Designing an antibody against ketosteroid isomerase

The target was bacterial ketosteroid isomerase: MTDATDVVRAHYGRMASGDVPGALATLSPDVEWVEAAGFPYAGTYHGPEAVVENVFARIGAEWDGFKVVPDVIVGDGDVVAALGWYSGTYKATGKAFEARYVHWFTVTGGRISRFEQVTDTSVIAAALS

The starting antibody Fv, numbered sequentially along each chain, was: VH: EVKLQESGGGLVQPGGSMKLSCVASGFTSDDYYLSWVRQSPEKGLEWVAEIQSKQYGYATHYAESVKGKFIISRDDSKSRLYLQMNSLRAEDTGIYYCVLRELGFVGKKYWGQGTSVTVSS VL: DIQLTQSPAFMAASPGEKVTITCSVSSSSLGISMHWYQQKSETSPKPWIYGASNLYSGVPVRFSGSGSGTSYSLTISSMEAEDAATYYCQQNNLGSWTFGGGTKLEIK

Predicted structure:
């Protein structure tokens, strides 16, 4: 069995390299992806296509230097929690931000089946205007 | 200012080996990915290999054309990237660029000036 | 195997002309990362456009990018002498990078 933390590390590493197709390959076809209320892309998205369209593509287009950098990744069975930092500059305002996040993952059958974001949404909202 | 400088190129016979080096300067941390890209008149730009940063376990990836022949490595204490090239063939001839990519969705890329490798009998 | 086909391989344009360079992808991938580079003689490629349509900092606003799926283009609204260069498209897919064959653009 692939260790659940290895799947999550691969997801982060592929995103950090700009290999979005490779990162999406770590997601199950029926992944549930939850962006926090108050985040610019808030919502619950189902499947990799919705995640790209509603989250990844918008981040790539709207921000300069947007980073998702994990610090600590811990797992217990199929559950993984990652503590890390967001940072970036919103193109429309030129304002930078840095916010702590926790990502909560469930890994099923060697693929991420659920993602939930917890972050300081007030910090990122301040960069938008 | 960010600078990358390659070295170690030159003329080598088919079947030979060569080690390329790249020194990165002007960075305050080692949080970046490193790659080799080569360019020849016949094949244009061709990605060769990537090595990820420490927090991603220094994971490596290779183009199929060089897998098993080339070894990418890095030494963060010296800010150096290496490419060990073995069993060289004429098709490996070209200019080899060191490419640094900052982490992130886009990530700024920095290219060196290149070092020339000629594989000829 | 993803292949990128650029068209035309060579073109020349007069100052002020509109220029369009295309890049065709052999098959579409979800989450495609399409990029463009400018390369001048005796220099390394410079990142120019990312995510099909987004300009890197310092790129003149006369440049634009567009496209989706299997068809992408780089457009210069009004050619200037400094725009003479070779332009490459590039995609990241499943751990590897693929480059187009390049389009050499000259000033008339």
């Amino acid at each position: 069995m692939t260790d659940a933390t290895d799947v999550v590390r691969a997801h982060y590493g592929r995103m950090a390299s700009g290999d979005v197709p490779g990162a999406l390959a770590t997601l199950s076809p029926d992944v549930e992806w939850v962006e926090a209320a108050g985040f610019p892309y808030a919502g619950t998205y189902h499947g990799p296509e919705a995640v790209v369209e509603n989250v990844f593509a918008r981040i790539g287009a709207e921000w300069d230097g947007f980073k998702v950098v994990p610090d600590v990744i811990v797992g217990d069975g199929d559950v993984v929690a990652a503590l890390g930092w967001y940072s970036g500059t919103y193109k429309a305002t030129g304002k930078a931000f840095e916010a702590r996040y926790v990502h909560w993952f469930t890994v099923t059958g060697g693929r991420i089946s659920r993602f939930e974001q917890v972050t300081d949404t007030s910090v990122i909202a301040a960069a938008l205007s | 200012e960010v600078k990358l400088q390659e070295s170690g190129g030159g003329l080598v016979q088919p079947g030979g080996s060569m080690k390329l080096s790249c020194v990165a300067s002007g960075f305050t941390s080692d949080d970046y990915y490193l790659s080799w890209v080569r360019q020849s008149p016949e094949k244009g730009l061709e990605w060769v290999a990537e090595i990820q940063s420490k927090q991603y376990g220094y994971a490596t990836h290779y183009a199929e054309s060089v897998k098993g022949k080339f070894i990418i490595s890095r030494d963060d204490s010296k800010s150096r990237l290496y490419l060990q090239m073995n069993s060289l063939r004429a098709e490996d001839t070209g200019i080899y660029y060191c490419v640094l990519r900052e982490l992130g969705f886009v990530g700024k890329k920095y290219w060196g000036q290149g070092t020339s490798v000629t594989v000829s009998s | 195997d993803i292949q990128l086909t650029q068209s035309p391989a060579f073109m020349a344009a007069s100052p002020g002309e509109k220029v369009t360079i295309t890049c065709s992808v052999s098959s579409s991938s979800l989450g495609i990362s399409m990029h463009w580079y400018q390369q001048k003689s005796e220099t390394s490629p410079k990142p120019w456009i990312y995510g099909a349509s987004n300009l890197y900092s310092g790129v003149p606003v006369r440049f634009s990018g567009s496209g989706s799926g299997t068809s992408y283009s780089l457009t210069i609204s009004s050619m200037e002498a400094e725009d003479a260069a070779t332009y490459y498209c590039q995609q990241n897919n499943l751990g590897s990078w693929t480059f187009g064959g390049g389009t050499k653009l000259e000033i008339k």

Nothing here was measured; all structures and binding effects were computational predictions.

The first design, heavy-chain R101Y + light-chain Y50S + N54I, was predicted to be strongly affinity-reducing. Arg101, in CDR-H3, had hydrogen-bonded to the backbone of target Ala16 and Ser17, while framework Tyr50 had no steady contact and Asn54 only grazed target Lys91. Losing the arginine's bonds may have mattered, but the variant had no reliable pose to inspect. The starting design remained the baseline.

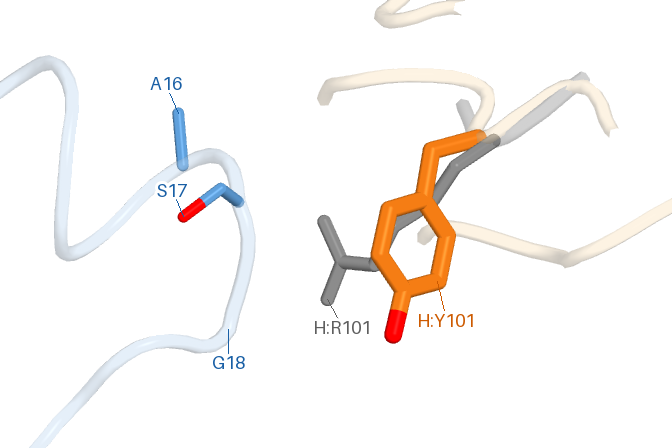
Heavy-chain R101Y is overlaid on the earlier pose near target Ala16, Ser17 and Gly18, with the old side chain gray, the new one orange and target residues blue. The close-ups each come from a single predicted structure, whose polar contacts are dashed; only those that persist from model to model count as bonds in the text.

With heavy-chain Y56D + light-chain L30D, the modelled interaction lost a great deal of strength against the baseline. Tyr56, in CDR-H2, had rested on target Tyr12, Gly13, Ala16 and Pro70, and Leu30, in CDR-L1, on target Leu24, Pro48, Glu49 and Val52. No dependable pose emerged. Both swaps brought negative charge to largely nonpolar patches, where shedding water was probably costly.

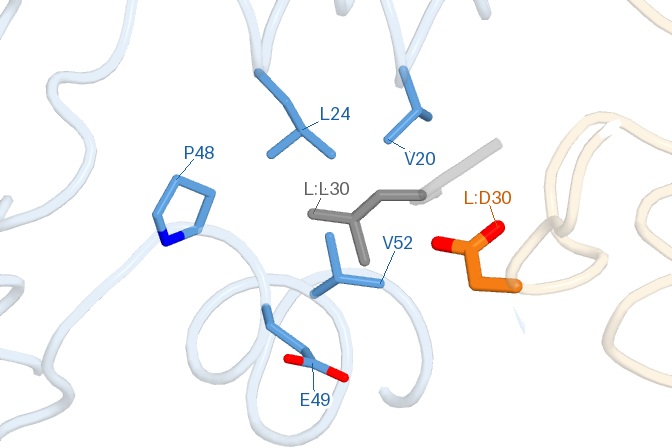
Light-chain L30D is overlaid on the earlier pose near target Val20, Leu24, Pro48, Glu49 and Val52.

For heavy-chain R101Q + L103Q, the predicted affinity improved. Gln101 kept the hydrogen bond to the target's Ser17 backbone but gave up the one to Ala16, so a neutral donor apparently sufficed. Gln103 settled against target Ala16, which the leucine had only brushed. In the light chain, Ile32 gained contact with target Val20 and Ala57, and Asn54 bonded to target Lys91, though heavy-chain Phe105 lost target Phe66. Neither swap could be credited alone, and the pair became the baseline.

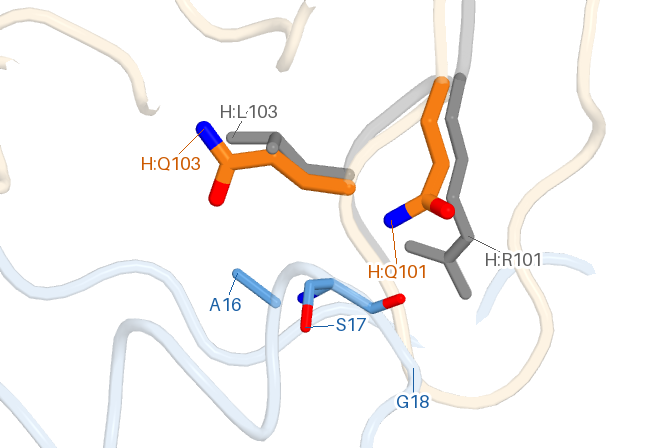
Heavy-chain R101Q + L103Q is shown with target Ala16, Ser17 and Gly18.

Heavy-chain Y56R + light-chain I32T was flagged by the prediction as probably far looser than the baseline. The tyrosine's ring gave way to a flexible, charged side chain, and Ile32, which had lain against target Val20, Phe56 and Ala57, became smaller and polar. Two nonpolar contacts had plausibly been weakened, though there was no trustworthy pose to confirm it.

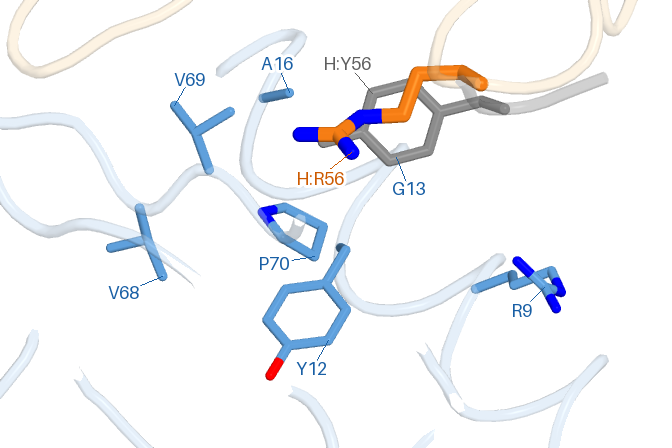
Heavy-chain Y56R is overlaid on the earlier pose near target Arg9, Tyr12, Gly13, Ala16, Val68, Val69 and Pro70.

Heavy-chain Q101L + light-chain N92Y came out as strongly affinity-reducing in the model. Gln101 and Asn92, the latter in CDR-L3, had each hydrogen-bonded to the backbone of target Ser17. Leu101 still touched that serine and Tyr92 lay against target Gly18 and Asp19, but both bonds were gone. This suggested that packing was a poor substitute for polar partners there.

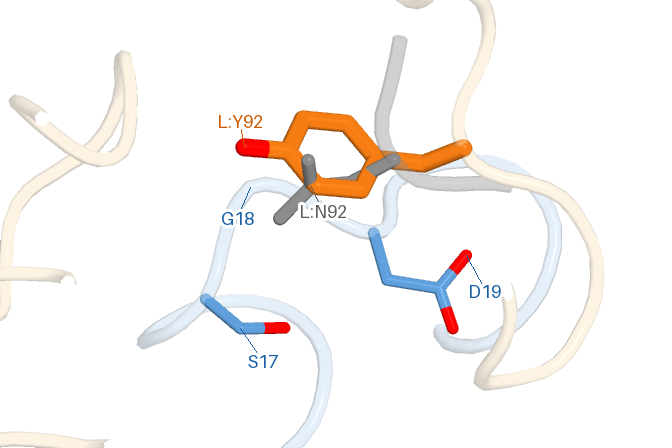
Light-chain N92Y is shown with target Ser17, Gly18 and Asp19.

The predicted interaction of heavy-chain Y33F + F105L gained strength over the baseline. Phe33, in CDR-H1, stayed against target Ala16 and Ser17 but lacked the hydroxyl that had bonded to the target's Gly13 backbone. Leu105, in CDR-H3, met the same hydrophobic target residues as the phenylalanine: Met15, Phe56 and Ile59. The contacts did not explain the gain, and both swaps were carried into the baseline.

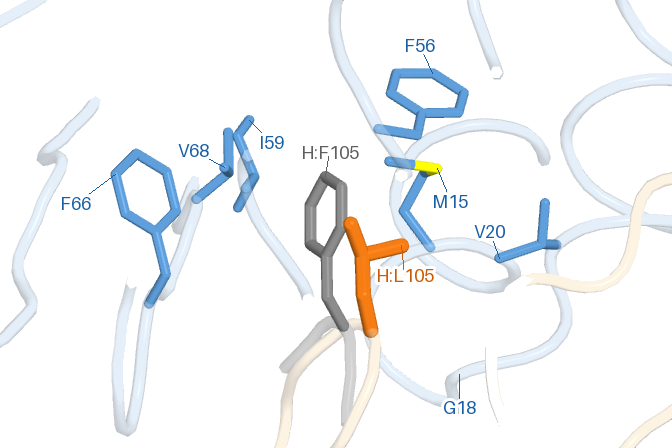
Heavy-chain F105L is shown with target Met15, Gly18, Val20, Phe56, Ile59, Phe66 and Val68.

For heavy-chain Y56L + L105V, the computed affinity declined sharply. Leu56 only skimmed target Ala16, where tyrosine had covered Tyr12, Gly13 and Ala16. Val105 left its hydrophobic patch and merely grazed target Gly18 and Val20. The pose shifted, and light-chain Ile32 lost its hold on target Val20 and Ala57. Being nonpolar was apparently not enough; shape and reach seemed to matter too.

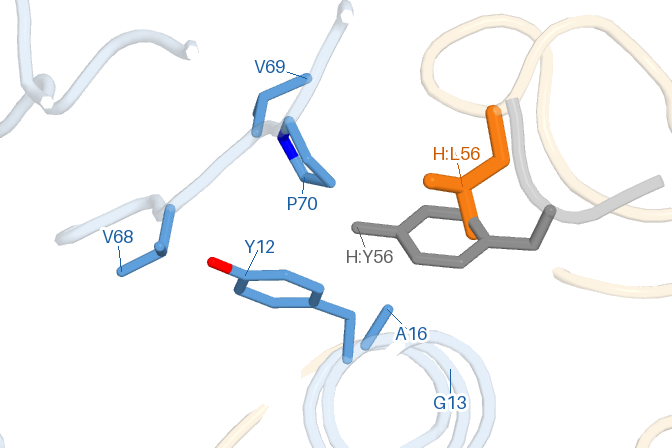
Heavy-chain Y56L is shown with target Tyr12, Gly13, Ala16, Val68, Val69 and Pro70.

The model flagged heavy-chain V106A + light-chain I32W as probably looser than the baseline. Ala106 lost the valine's contact with target Gly60, while Trp32 kept target Val20 and Ala57 and added Val52 and Phe56. The wider coverage brought no net benefit, perhaps because the bulky ring fitted awkwardly or because the valine was missed.

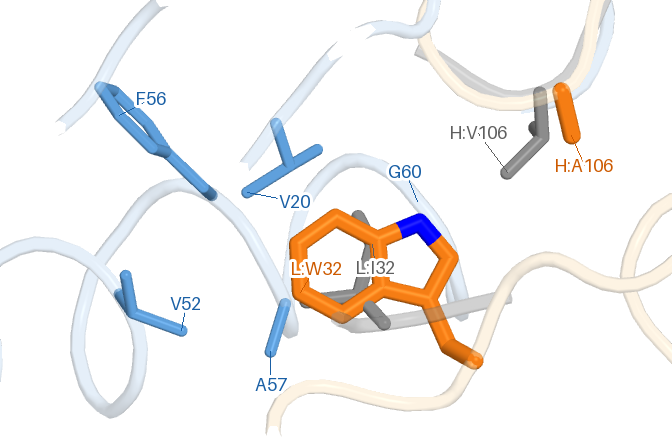
Light-chain I32W and heavy-chain V106A are shown with target Val20, Val52, Phe56, Ala57 and Gly60.

Heavy-chain Q55P + L105F was predicted to be affinity-neutral. In CDR-H2, Gln55 had brushed target Val69, and proline brushed Val69 and Pro70. Phe105 met the same target residues as leucine. Heavy-chain Tyr56 gained a bond to the target's Val68 backbone and light-chain Leu30 reached target Pro48, without a clear payoff, so the baseline stood.

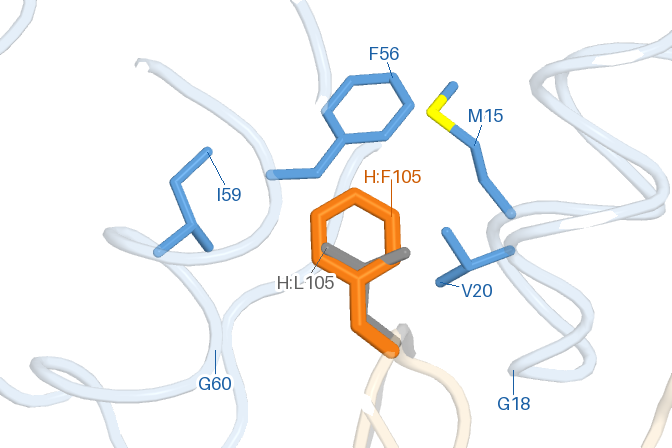
Heavy-chain L105F is shown with target Met15, Gly18, Val20, Phe56, Ile59 and Gly60.

With heavy-chain Q55T + L105I + light-chain N54Q, the modelled interaction kept roughly the strength of the baseline, which stayed in place. Thr55 remained peripheral, Ile105 held target Met15, Phe56 and Ile59, and Gln54 preserved the bond to target Lys91. These conservative swaps seemed to be tolerated, even though heavy-chain Asp31 lost a salt bridge to target Lys67.

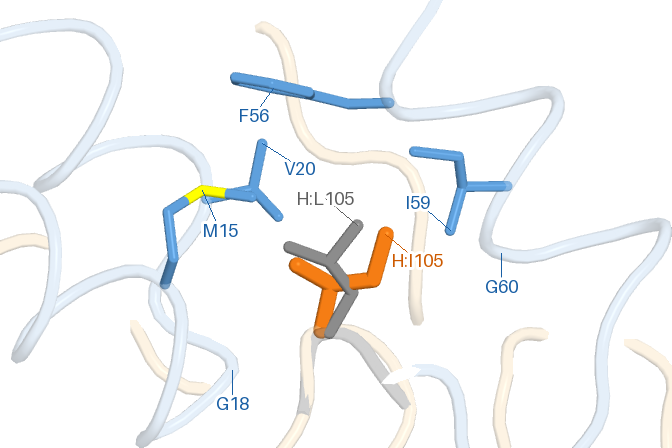
Heavy-chain L105I is shown with target Met15, Gly18, Val20, Phe56, Ile59 and Gly60.

For heavy-chain F33Y + Q52T + light-chain I32W, the predicted affinity declined. Tyr33 restored the bond to target Gly13, Thr52 traded faint contact with target Gly13 and Ser17 for Arg14, and Trp32 spread onto target Val52, Phe56 and Gly60. Heavy-chain Glu50 even formed a salt bridge with target Arg14. These additions did not explain the loss, although both designs with Trp32 had now fallen short.

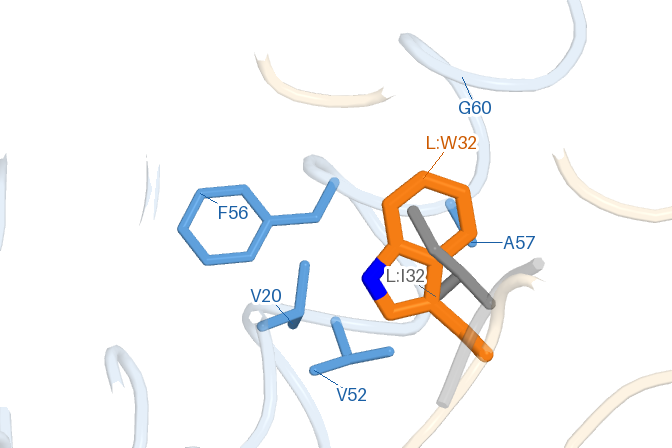
Light-chain I32W is shown with target Val20, Val52, Phe56, Ala57 and Gly60.

Heavy-chain L105F + light-chain N93Y was flagged as probably looser than the baseline in the computation. Phe105 added target Val68 to the leucine's partners, and Tyr93, in CDR-L3, leaned on target Pro21, which asparagine had scarcely reached. Again the contacts gave no clear cause. Since Phe105 had appeared in a neutral design, suspicion fell tentatively on the tyrosine.

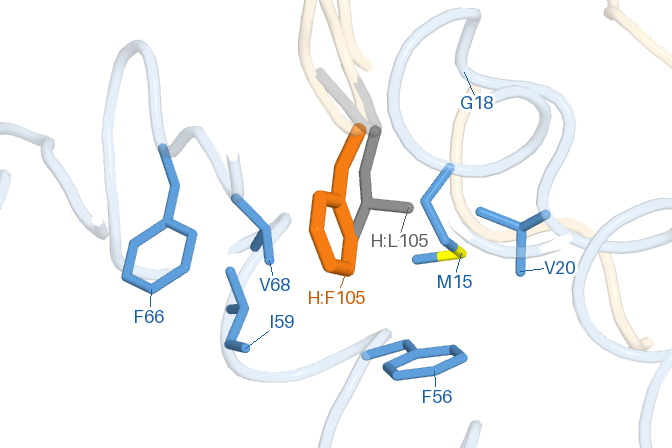
Heavy-chain L105F is shown with target Met15, Gly18, Val20, Phe56, Ile59, Phe66 and Val68.

The prediction for heavy-chain Y56K + light-chain L94M was strongly affinity-reducing. Met94 kept the leucine's backbone bond to target Asp19 and its contact with Pro21, and extended to Gly22 and Ala25. Lys56, however, lost target Tyr12 and Gly13 and hardly reached Ala16. The missing ring was the likelier cause.

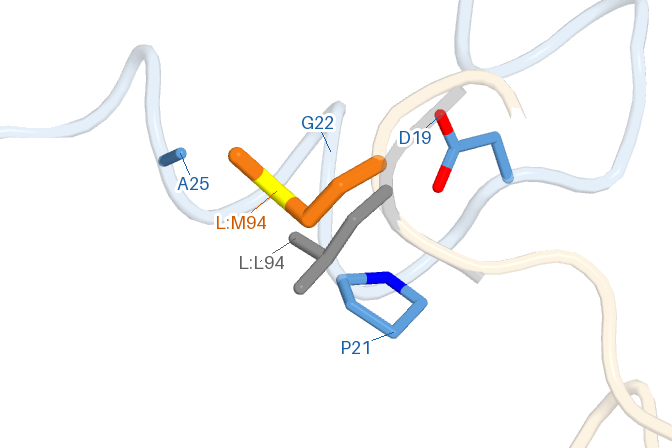
Light-chain L94M is shown with target Asp19, Pro21, Gly22 and Ala25.

With heavy-chain Y56N + light-chain N93F, the computed interaction lost strength against the baseline. Asn56 retained only a glancing contact with target Gly13, probably being too small and polar to replace the ring. In the light chain, Phe93 rested on target Pro21 and Asn92 gained a bond to the target's Gly18 backbone, but Leu30 and Ile32 lost target Glu49 and Ala57, respectively.

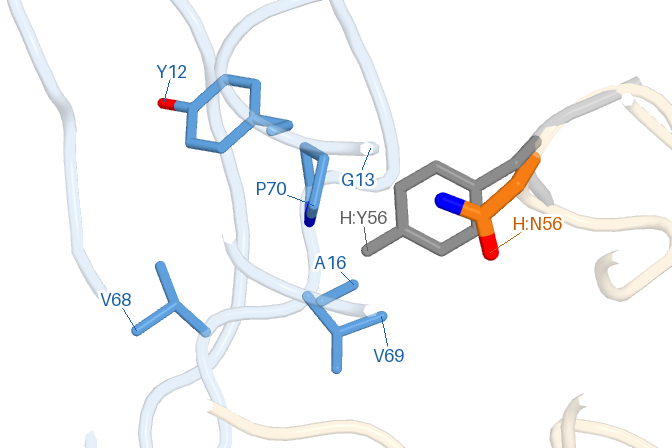
Heavy-chain Y56N is shown with target Tyr12, Gly13, Ala16, Val68, Val69 and Pro70.

For heavy-chain Y56F + G104A + light-chain N54P, the predicted affinity improved. Phe56 kept target Tyr12, Gly13 and Ala16 and added Val69 and Pro70, as might suit a nonpolar ring. Ala104 kept the glycine's backbone bond to target Ala16, lost the one to Gly18, and touched Gly65. Pro54 gave up the bond to target Lys91. Nearby, heavy-chain Gln55 settled on target Val69, and Leu105 formed a backbone bond with target Phe66. The credit could not be divided, and all three swaps entered the baseline.

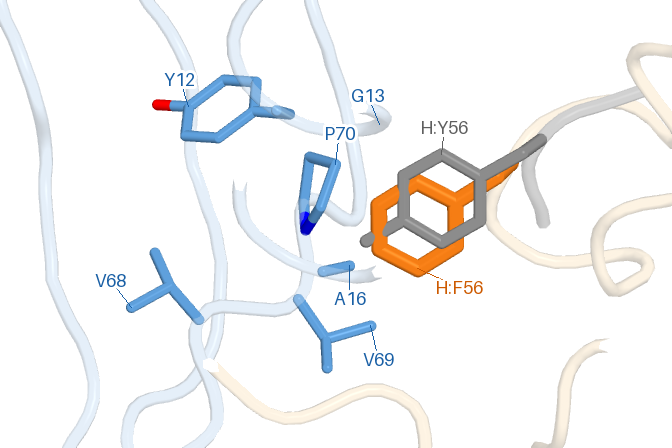
Heavy-chain Y56F is shown with target Tyr12, Gly13, Ala16, Val68, Val69 and Pro70.

Heavy-chain F56Y + L105F was flagged by the model as probably looser than that baseline. Tyr56 lost target Val69, as did neighboring heavy-chain Gln55, while Phe105 kept the leucine's contacts and added packing against target Phe66. The restored hydroxyl may have disturbed the fit, though the two swaps were not separated.

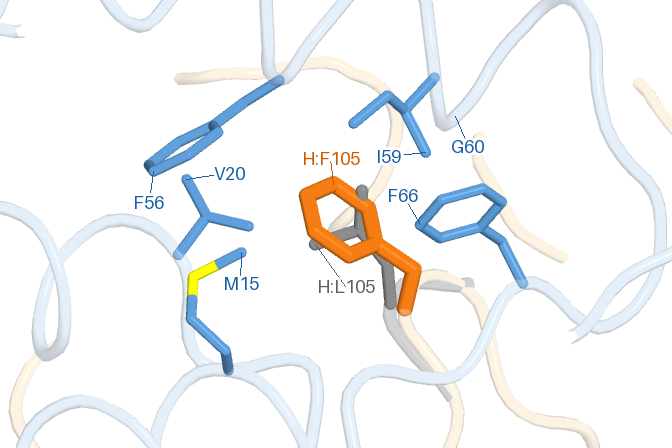
Heavy-chain L105F is shown with target Met15, Val20, Phe56, Ile59, Gly60 and Phe66.

The best design overall therefore carried heavy-chain Y33F + Y56F + R101Q + L103Q + G104A + F105L + light-chain N54P. It had a confidently modelled interface and was predicted to bind far better than the start.

Its sequence was: VH: EVKLQESGGGLVQPGGSMKLSCVASGFTSDDYFLSWVRQSPEKGLEWVAEIQSKQFGYATHYAESVKGKFIISRDDSKSRLYLQMNSLRAEDTGIYYCVLQEQALVGKKYWGQGTSVTVSS VL: DIQLTQSPAFMAASPGEKVTITCSVSSSSLGISMHWYQQKSETSPKPWIYGASPLYSGVPVRFSGSGSGTSYSLTISSMEAEDAATYYCQQNNLGSWTFGGGTKLEIK

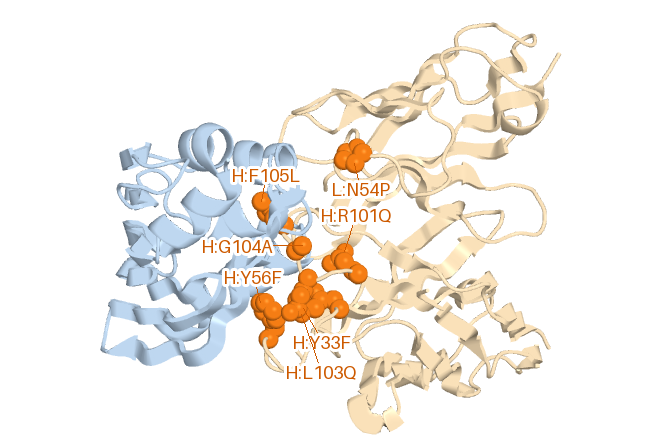
The whole final complex is shown with the target pale blue, the binder pale orange and side chains that differ from the start as orange spheres.

Taken together, the predictions favored well-fitted nonpolar side chains around a few hydrogen bonds to the target's backbone. In the heavy chain, they favored an aromatic ring at 56, with phenylalanine in the best design, over target Tyr12, Gly13, Ala16, Val69 and Pro70. They also favored leucine at 105 against target Met15, Phe56 and Ile59, with isoleucine or phenylalanine sometimes tolerated, and phenylalanine at 33 against target Ala16 and Ser17. Heavy-chain Gln101 and light-chain Asn92 supplied polar partners for the target's Ser17 backbone. Heavy-chain 104 and 105 bonded through their backbones to target Ala16 and Phe66, as did light-chain 94 and 95 to target Asp19. Light-chain Leu30 and Ile32 provided aliphatic contacts with target Leu24, Val20 and Ala57.

With the caution that swaps were always tested in combination, the predictions argued against a nonaromatic residue at heavy-chain 56, valine at heavy-chain 105, and losing both bonds to target Ser17. In the light chain, they disfavored aspartate at 30, threonine or tryptophan at 32, and aromatic rings at 93. Extra contacts alone were no reliable guide to tighter predicted binding.